Biochemist: The target is a four helix bundle protein from Gemmatimonadota: MSAFERLDAWKVCHELVLALHRFIKSLPDSQQDDALICDVMRAAILATAKIARGSGTHHRRMFQRCVDLAAGQLGELGYHLMMAREFGVLPPEKWKEFDALRGRAVFYTFKLYISLGVSPDAGTSPDTEGEGVRDP

The starting binder is a nanobody, numbered sequentially along its chain: QVQLVESGGGLVQPGGSLRLSCAASRSVSSFAYWGWYRQAPGKERESVASHSSEGYIYYADSVKGRFTISRDNAKNTVYLQMNSLKPEDTAVYYCTTLLKGRREVSWGQGTQVTVSS

Predicted starting complex, target first:
């Protein structure tokens, strides 16, 4: 079992991806490649993948940055879900289901982010900004 | 910069209760997330209870049913009510927050809770 599979943030994001996938497969074939649906699925997968990628690094600061990018991806997903609802591609009851899962994923992603900022050795080196990736 | 000041810690016998307070220098409504962590001697800091602006709440399994997180927006204060305290709850307790729209995590200095006979 991979390290990321133990993370609550990953588990909730993964659950969201699976729920979205089941919904997309239930649509008529002509709708499964809809640009709004693809944007939704991509954002959800990327959020989940960012957490998994972060857990595979040996650098706690880089892990935390990946988790922050996952939180950003979940925000973008919120926008895509809203647009899918507004354009009639996503039924209101499904929007409620997925937005609730997204909100829960955000909560656990913030919890993980905060936990990763707690380092036993945070004060043993000079405070450094380090070279960070700022692209969301 | 958010300032957080914890209070309410102390020495208590097993089975007792304490209420921790965390006064914030900024409106609690500006936080996306707030919570309590604790660190026992020789252990890593762990999440105890958390609350989000969207209403999600987390409790560690070891404290479910005994601890309650709450807030008072008018006082810009977050609380942790700790009931049925056990020696295993002995730790320094830290308040933490995450600002909306930023990655700014803030921590208090901590308050000691000691549960012993």
């Amino acid at each position: 079992m991979s390290a990321f599979e133990r993370l609550d943030a990953w588990k909730v994001c993964h659950e969201l991806v699976l729920a979205l996938h089941r919904f997309i497969k239930s649509l008529p074939d002509s709708q499964q490649d809809d640009a709004l649906i693809c944007d939704v699925m991509r954002a959800a997968i990327l959020a989940t993948a960012k957490i998994a990628r972060g857990s595979g690094t040996h650098h706690r600061r880089m892990f935390q940055r990946c988790v922050d990018l996952a939180a950003g991806q979940l925000g973008e997903l919120g926008y895509h879900l809203m647009m899918a609802r507004e354009f009639g591609v996503l039924p209101p009851e499904k929007w409620k289901e997925f937005d609730a899962l997204r909100g829960r994923a955000v909560f656990y992603t913030f919890k993980l982010y905060i936990s990763l900022g707690v380092s036993p050795d945070a004060g043993t080196s000079p405070d450094t900004e380090g070279e960070g990736v700022r692209d969301p | 910069q958010v300032q957080l000041v914890e209070s309410g810690g102390g020495l208590v016998q097993p089975g007792g209760s304490l209420r921790l307070s965390c006064a914030a220098s900024r409106s609690v409504s500006s936080f996306a997330y707030w919570g309590w962590y604790r660190q026992a001697p020789g252990k890593e800091r762990e999440s105890v209870a958390s609350h989000s602006s969207e209403g999600y709440i987390y409790y560690a399994d070891s404290v479910k049913g005994r601890f309650t997180i709450s807030r008072d927006n008018a006082k810009n204060t977050v609380y942790l009510q700790m009931n049925s305290l056990k020696p295993e709850d002995t730790a320094v307790y830290y308040c933490t927050t995450l600002l909306k729209g930023r990655r700014e995590v803030s921590w208090g200095q901590g308050t000691q809770v000691t549960v012993s006979s």

Structural biologist: Every structure and effect described here comes from computational prediction rather than measurement.

Biochemist: If Y33L went into the binder's CDR1, would the complex be more or less stable?

Structural biologist: More stable, by prediction. Leucine touches the same target residues as tyrosine: F107, F110, K111 and I114. The binder shifts, gaining a hydrogen bond from its S47 to target K111 while its R45 leaves target V118. The smaller hydrophobic side chain may let it settle better. This mutant becomes the working design.

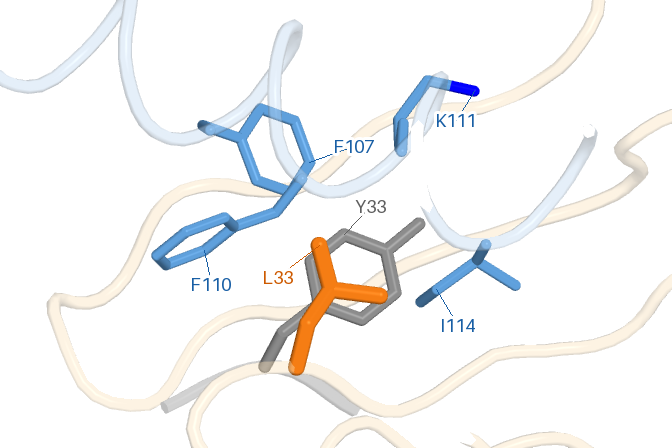
Y33L beside target F107, F110, K111 and I114, with the old side chain gray, the new one orange and the target's residues blue. Only one of the repeated predictions is pictured each time, with dashes for its possible hydrogen bonds; the text goes by what most predictions agree on, which may be fewer bonds.

Biochemist: Is S52I, in CDR2, bad news for binding?

Structural biologist: Yes, the prediction is far worse. Serine rests against target F107, but with isoleucine no reliable binding arrangement emerges. Perhaps the branched side chain lacks room with these neighbours and this orientation. The working design keeps serine.

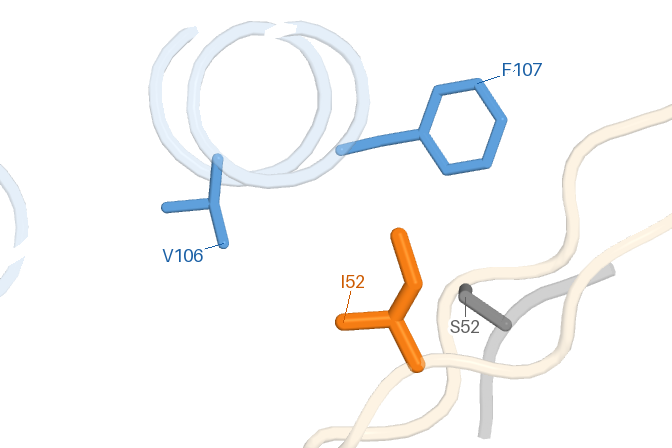
S52I with target V106 and F107.

Biochemist: Does Y58F, also in CDR2, tend to improve or spoil binding?

Structural biologist: It seems to do neither in the prediction. Both rings lie against target F107, Y108 and K111, so the hydroxyl appears dispensable. The substitution is not adopted.

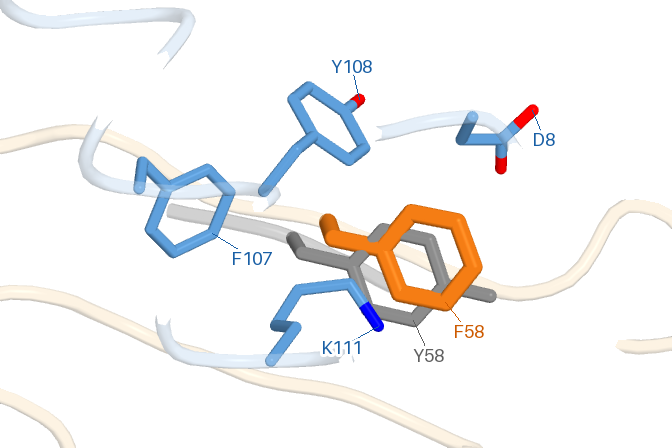
Y58F with target F107, Y108 and K111.

Biochemist: What would you expect S50T, in CDR2, to do to binding strength?

Structural biologist: Probably strengthen it. Threonine keeps serine's contacts with target F107 and K111, and its extra methyl may fill a small gap. The gain comes although the binder's S47 loses its hydrogen bond to K111 and its A32 leaves target F110. T50 joins the working design.

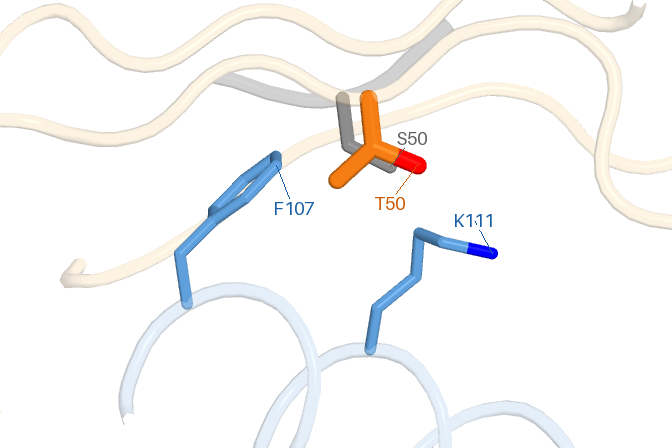
S50T with target F107 and K111.

Biochemist: With T50 in place, would Y58F make the complex more or less stable?

Structural biologist: About equally stable, as modelled. Phenylalanine again reproduces tyrosine's contacts with target F107, Y108 and K111, suggesting that the ring does the work. The working design is unchanged.

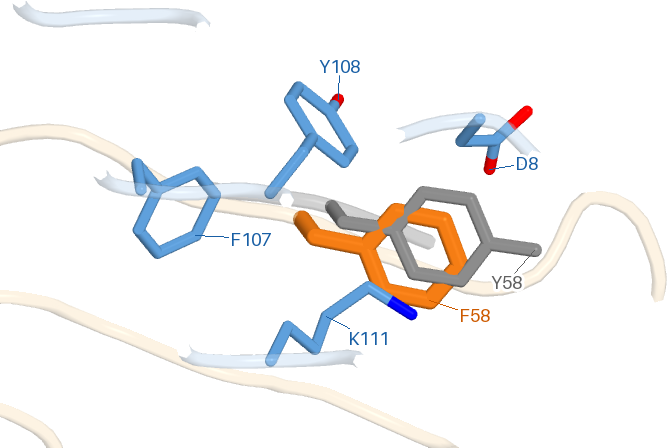
Y58F in the T50 background, with target F107, Y108 and K111.

Biochemist: Is L33M/S52I/Y58F/L98I, spanning all three CDRs, bad news for binding?

Structural biologist: No, it is predicted to be good news, and all four enter the working design. The binder shifts. Its M33 keeps target F110 and I114 but gives up F107 and K111. Its I52 meets target G103, V106 and F110, where serine touched F107. Its F58 trades target Y108 and K111 for G103 and R104, retaining F107, and its I98 holds target F110 and I114 but releases Y113.

Elsewhere, binder E54 gains a salt bridge to target R102, binder Y56 hydrogen-bonds to target D99, and binder A32 returns to F110, while binder Y37 loses its hydrogen bonds to target K111 and S115. No single substitution can be credited, but isoleucine at 52, so damaging alone, apparently finds room in the new arrangement.

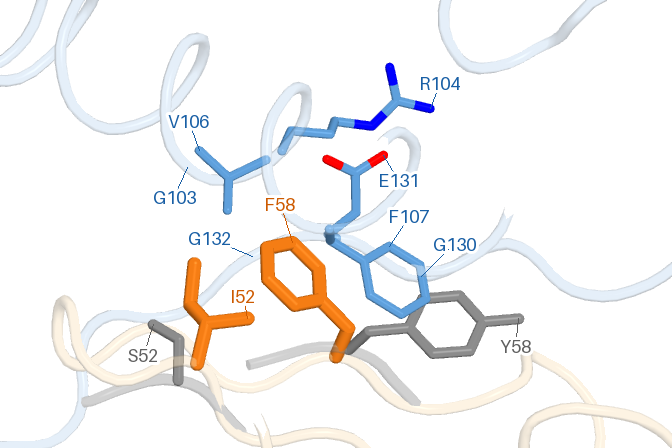
Y58F and S52I, with the old binder laid onto the new pose, beside target G103, R104, V106 and F107.

Biochemist: Does V105I, in CDR3, improve or spoil binding?

Structural biologist: It improves predicted binding. Both side chains sit against target Y113 and I114, and the extra carbon probably covers that hydrophobic patch more fully. I105 is carried forward.

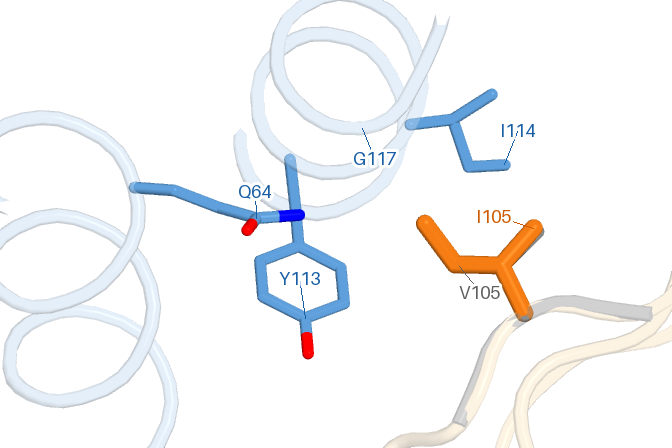
V105I with target Q64, Y113, I114 and G117.

Biochemist: What would A32L/T50G/F58L/R102M, across the CDRs, do to binding strength?

Structural biologist: Probably weaken it greatly. Binder L32 still meets target F110, but G50 only grazes target F107, and L58 keeps F107 while losing target G103 and R104. The binder's R102 merely brushed target Y113, and methionine finds no lasting partner. Binder I52 and Y56 also lose contacts. Thinner packing around CDR2 is a plausible cause, though the four effects cannot be separated here. None is kept.

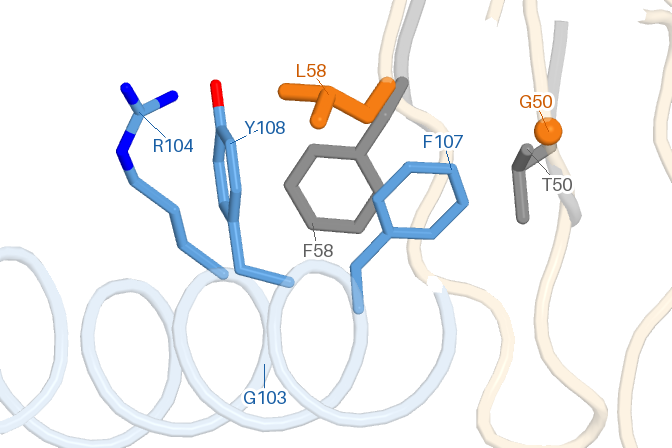
F58L and T50G with target G103, R104, F107 and Y108.

Biochemist: Would T50L leave the complex more or less stable?

Structural biologist: Much less stable, by prediction. Threonine touches target F107, whereas leucine reaches K111 too. The binder shifts and picks up further contacts, including its S47's hydrogen bond to K111, so lost contacts do not explain the result. Leucine may be too bulky to let the surfaces seat properly. Threonine stays.

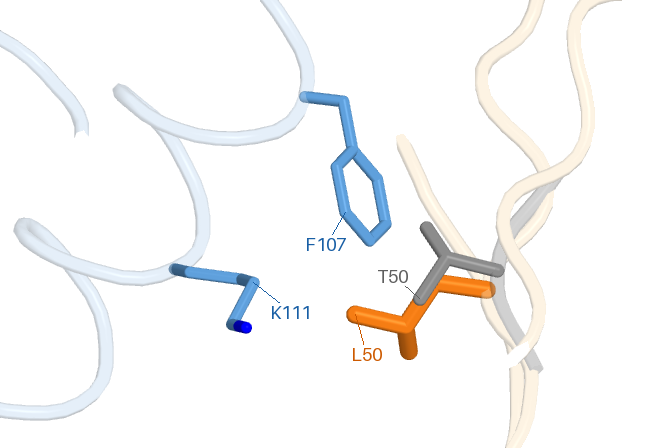
T50L with target F107 and K111.

Biochemist: Is A32L on its own, in CDR1, bad news for binding?

Structural biologist: Yes, the prediction is worse. Either residue contacts target F110, but with leucine, binder I52 exchanges target G103 for F107 and binder Y56 leaves target A100. The added bulk seems to disturb the neighbouring CDR2. Alanine remains.

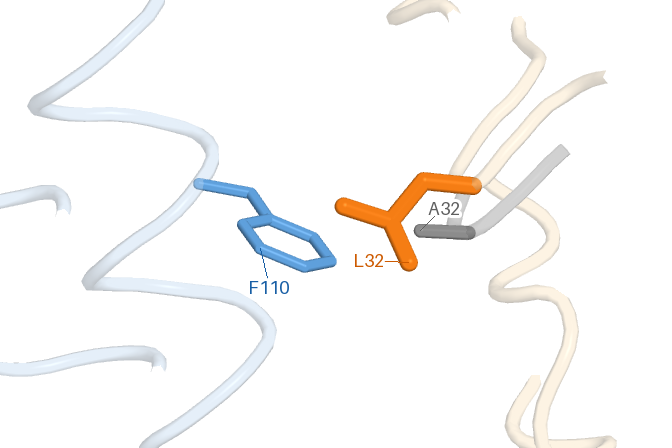
A32L with target F110.

Biochemist: Does T50S/Y56F/I98L/R103L, in CDR2 and CDR3, improve or spoil binding?

Structural biologist: It spoils predicted binding severely, leaving no trustworthy model of the complex. In the working design, T50 touches target F107, Y56 hydrogen-bonds to target D99, and I98 lies against target F110, Y113 and I114. Binder R103 forms a salt bridge with target D68 and a backbone hydrogen bond to Y113. Phenylalanine cannot make the D99 bond, nor leucine the salt bridge. Those losses may matter, but neither is isolated. All four substitutions are dropped.

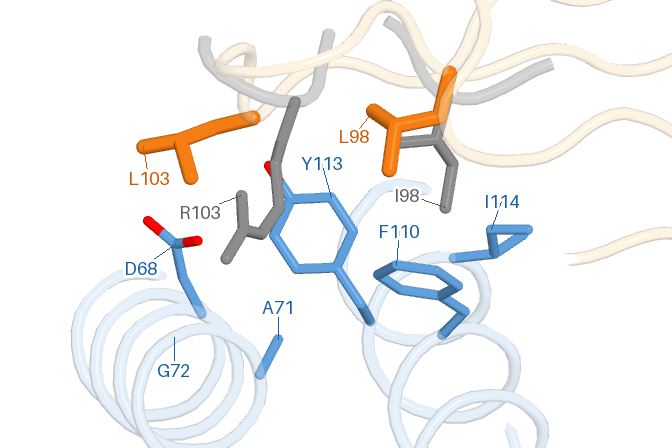
R103L and I98L, with the mutant laid onto the earlier design's pose, beside target D68, F110, Y113 and I114.

Biochemist: What do you expect F58E to do to binding strength?

Structural biologist: Probably weaken it sharply. Phenylalanine covers target G103, R104 and F107, while the glutamate mutant has no dependable placement. Despite the nearby arginine, this spot seems to need a broad nonpolar surface, and burying a charge is costly. F58 stays.

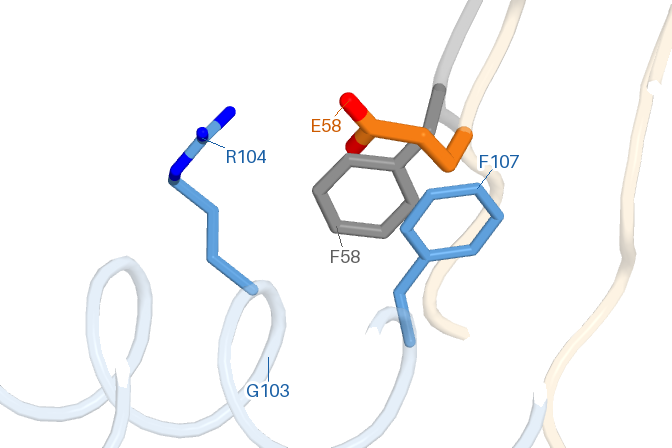
F58E with target G103, R104 and F107.

Biochemist: With R102T in the binder's CDR3, would the complex be more or less stable?

Structural biologist: About equally stable, as computed. Arginine and threonine both just skim target Y113, so neither length nor charge seems important here. The working design retains arginine.

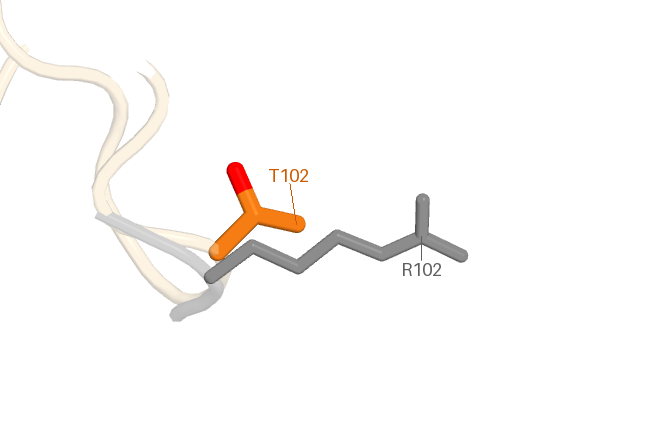
R102T, with no target residue close enough to be drawn.

Biochemist: Is F58M bad news for binding?

Structural biologist: Yes, very bad news in the prediction. Methionine keeps target R104 and F107 but misses G103, and binder Y56 loses its hydrogen bond to target D99 and its contacts with D99 and A100. Hydrophobicity alone appears insufficient: a flat ring may both cover the helix and steady Y56. Phenylalanine is retained.

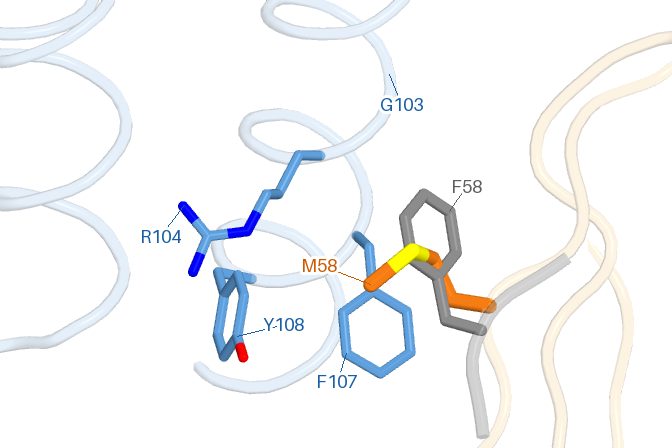
F58M with target G103, R104, F107 and Y108.

Biochemist: Does I105S improve or spoil binding?

Structural biologist: It spoils predicted binding badly. Isoleucine nestles against target Y113 and I114, but with serine no convincing complex forms. A small polar side chain presumably leaves that patch uncovered, which fits the gain from valine to isoleucine. I105 stays.

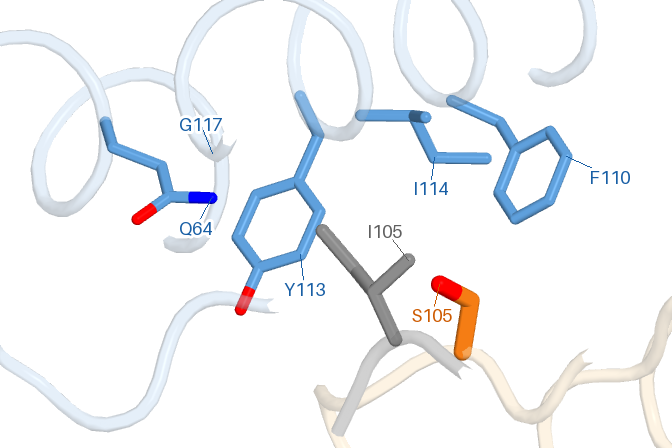
I105S with target F110, Y113 and I114.

Biochemist: What would Y56H, in CDR2, do to binding strength?

Structural biologist: Probably nothing. Tyrosine hydrogen-bonds to target D99 and touches A100 and G103. Histidine keeps the D99 bond and G103 contact and adds a bond to D99's backbone, but loses A100, while binder I52 leaves G103. These changes may cancel out. Tyrosine is kept.

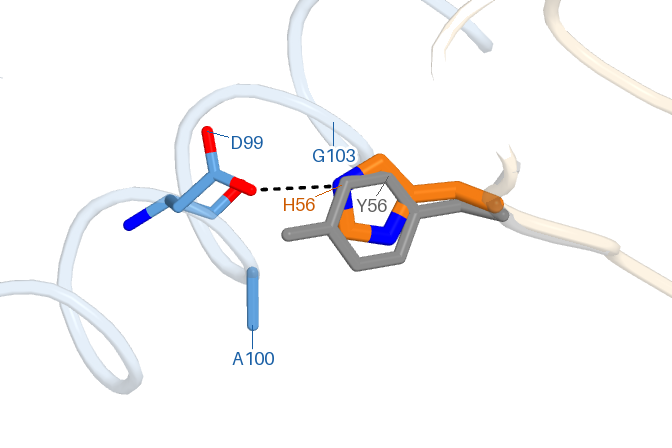
Y56H with target D99, A100 and G103.

Biochemist: Which design is best overall?

Structural biologist: The one carrying Y33M/S50T/S52I/Y58F/L98I/V105I, predicted to bind far better than the start, with a confidently modelled interface: QVQLVESGGGLVQPGGSLRLSCAASRSVSSFAMWGWYRQAPGKERESVATHISEGYIFYADSVKGRFTISRDNAKNTVYLQMNSLKPEDTAVYYCTTILKGRREISWGQGTQVTVSS

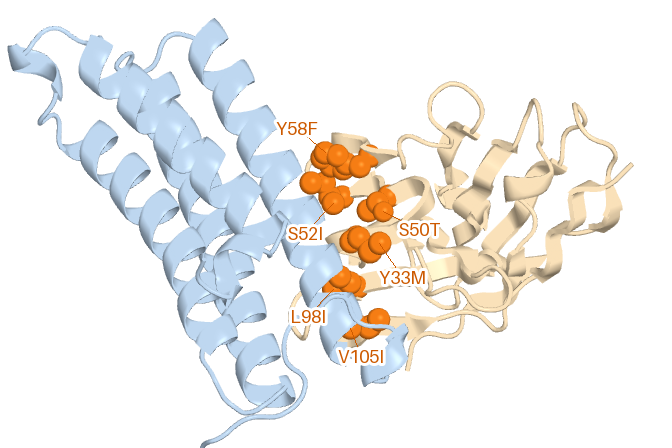
The whole final complex, with the target pale blue, the binder pale orange and the side chains that differ from the start as orange spheres.

Biochemist: What does this target want from a binder?

Structural biologist: The predictions favor close hydrophobic coverage of the helical face bearing target G103, V106, F107, F110, Y113 and I114. On the binder, that means an aromatic ring at 58, isoleucine at 105, and modest side chains in between: alanine at 32 and threonine at 50. M33, I52 and I98 also line this face, though they arrived together and I52 depends on its setting. The binder's framework residues Y37 and W107 add contacts with target I114.

Polar links flank this core. Binder position 56 takes tyrosine or histidine, either hydrogen-bonding to target D99. Binder E54 pairs with target R102, and binder R103 with target D68, although neither salt bridge is tested alone. The binder's position 102 seems to contribute little.

The predictions disfavor leucine's bulk at binder positions 32 and 50, a charged or flexible replacement for the ring at 58, and a small polar residue at 105.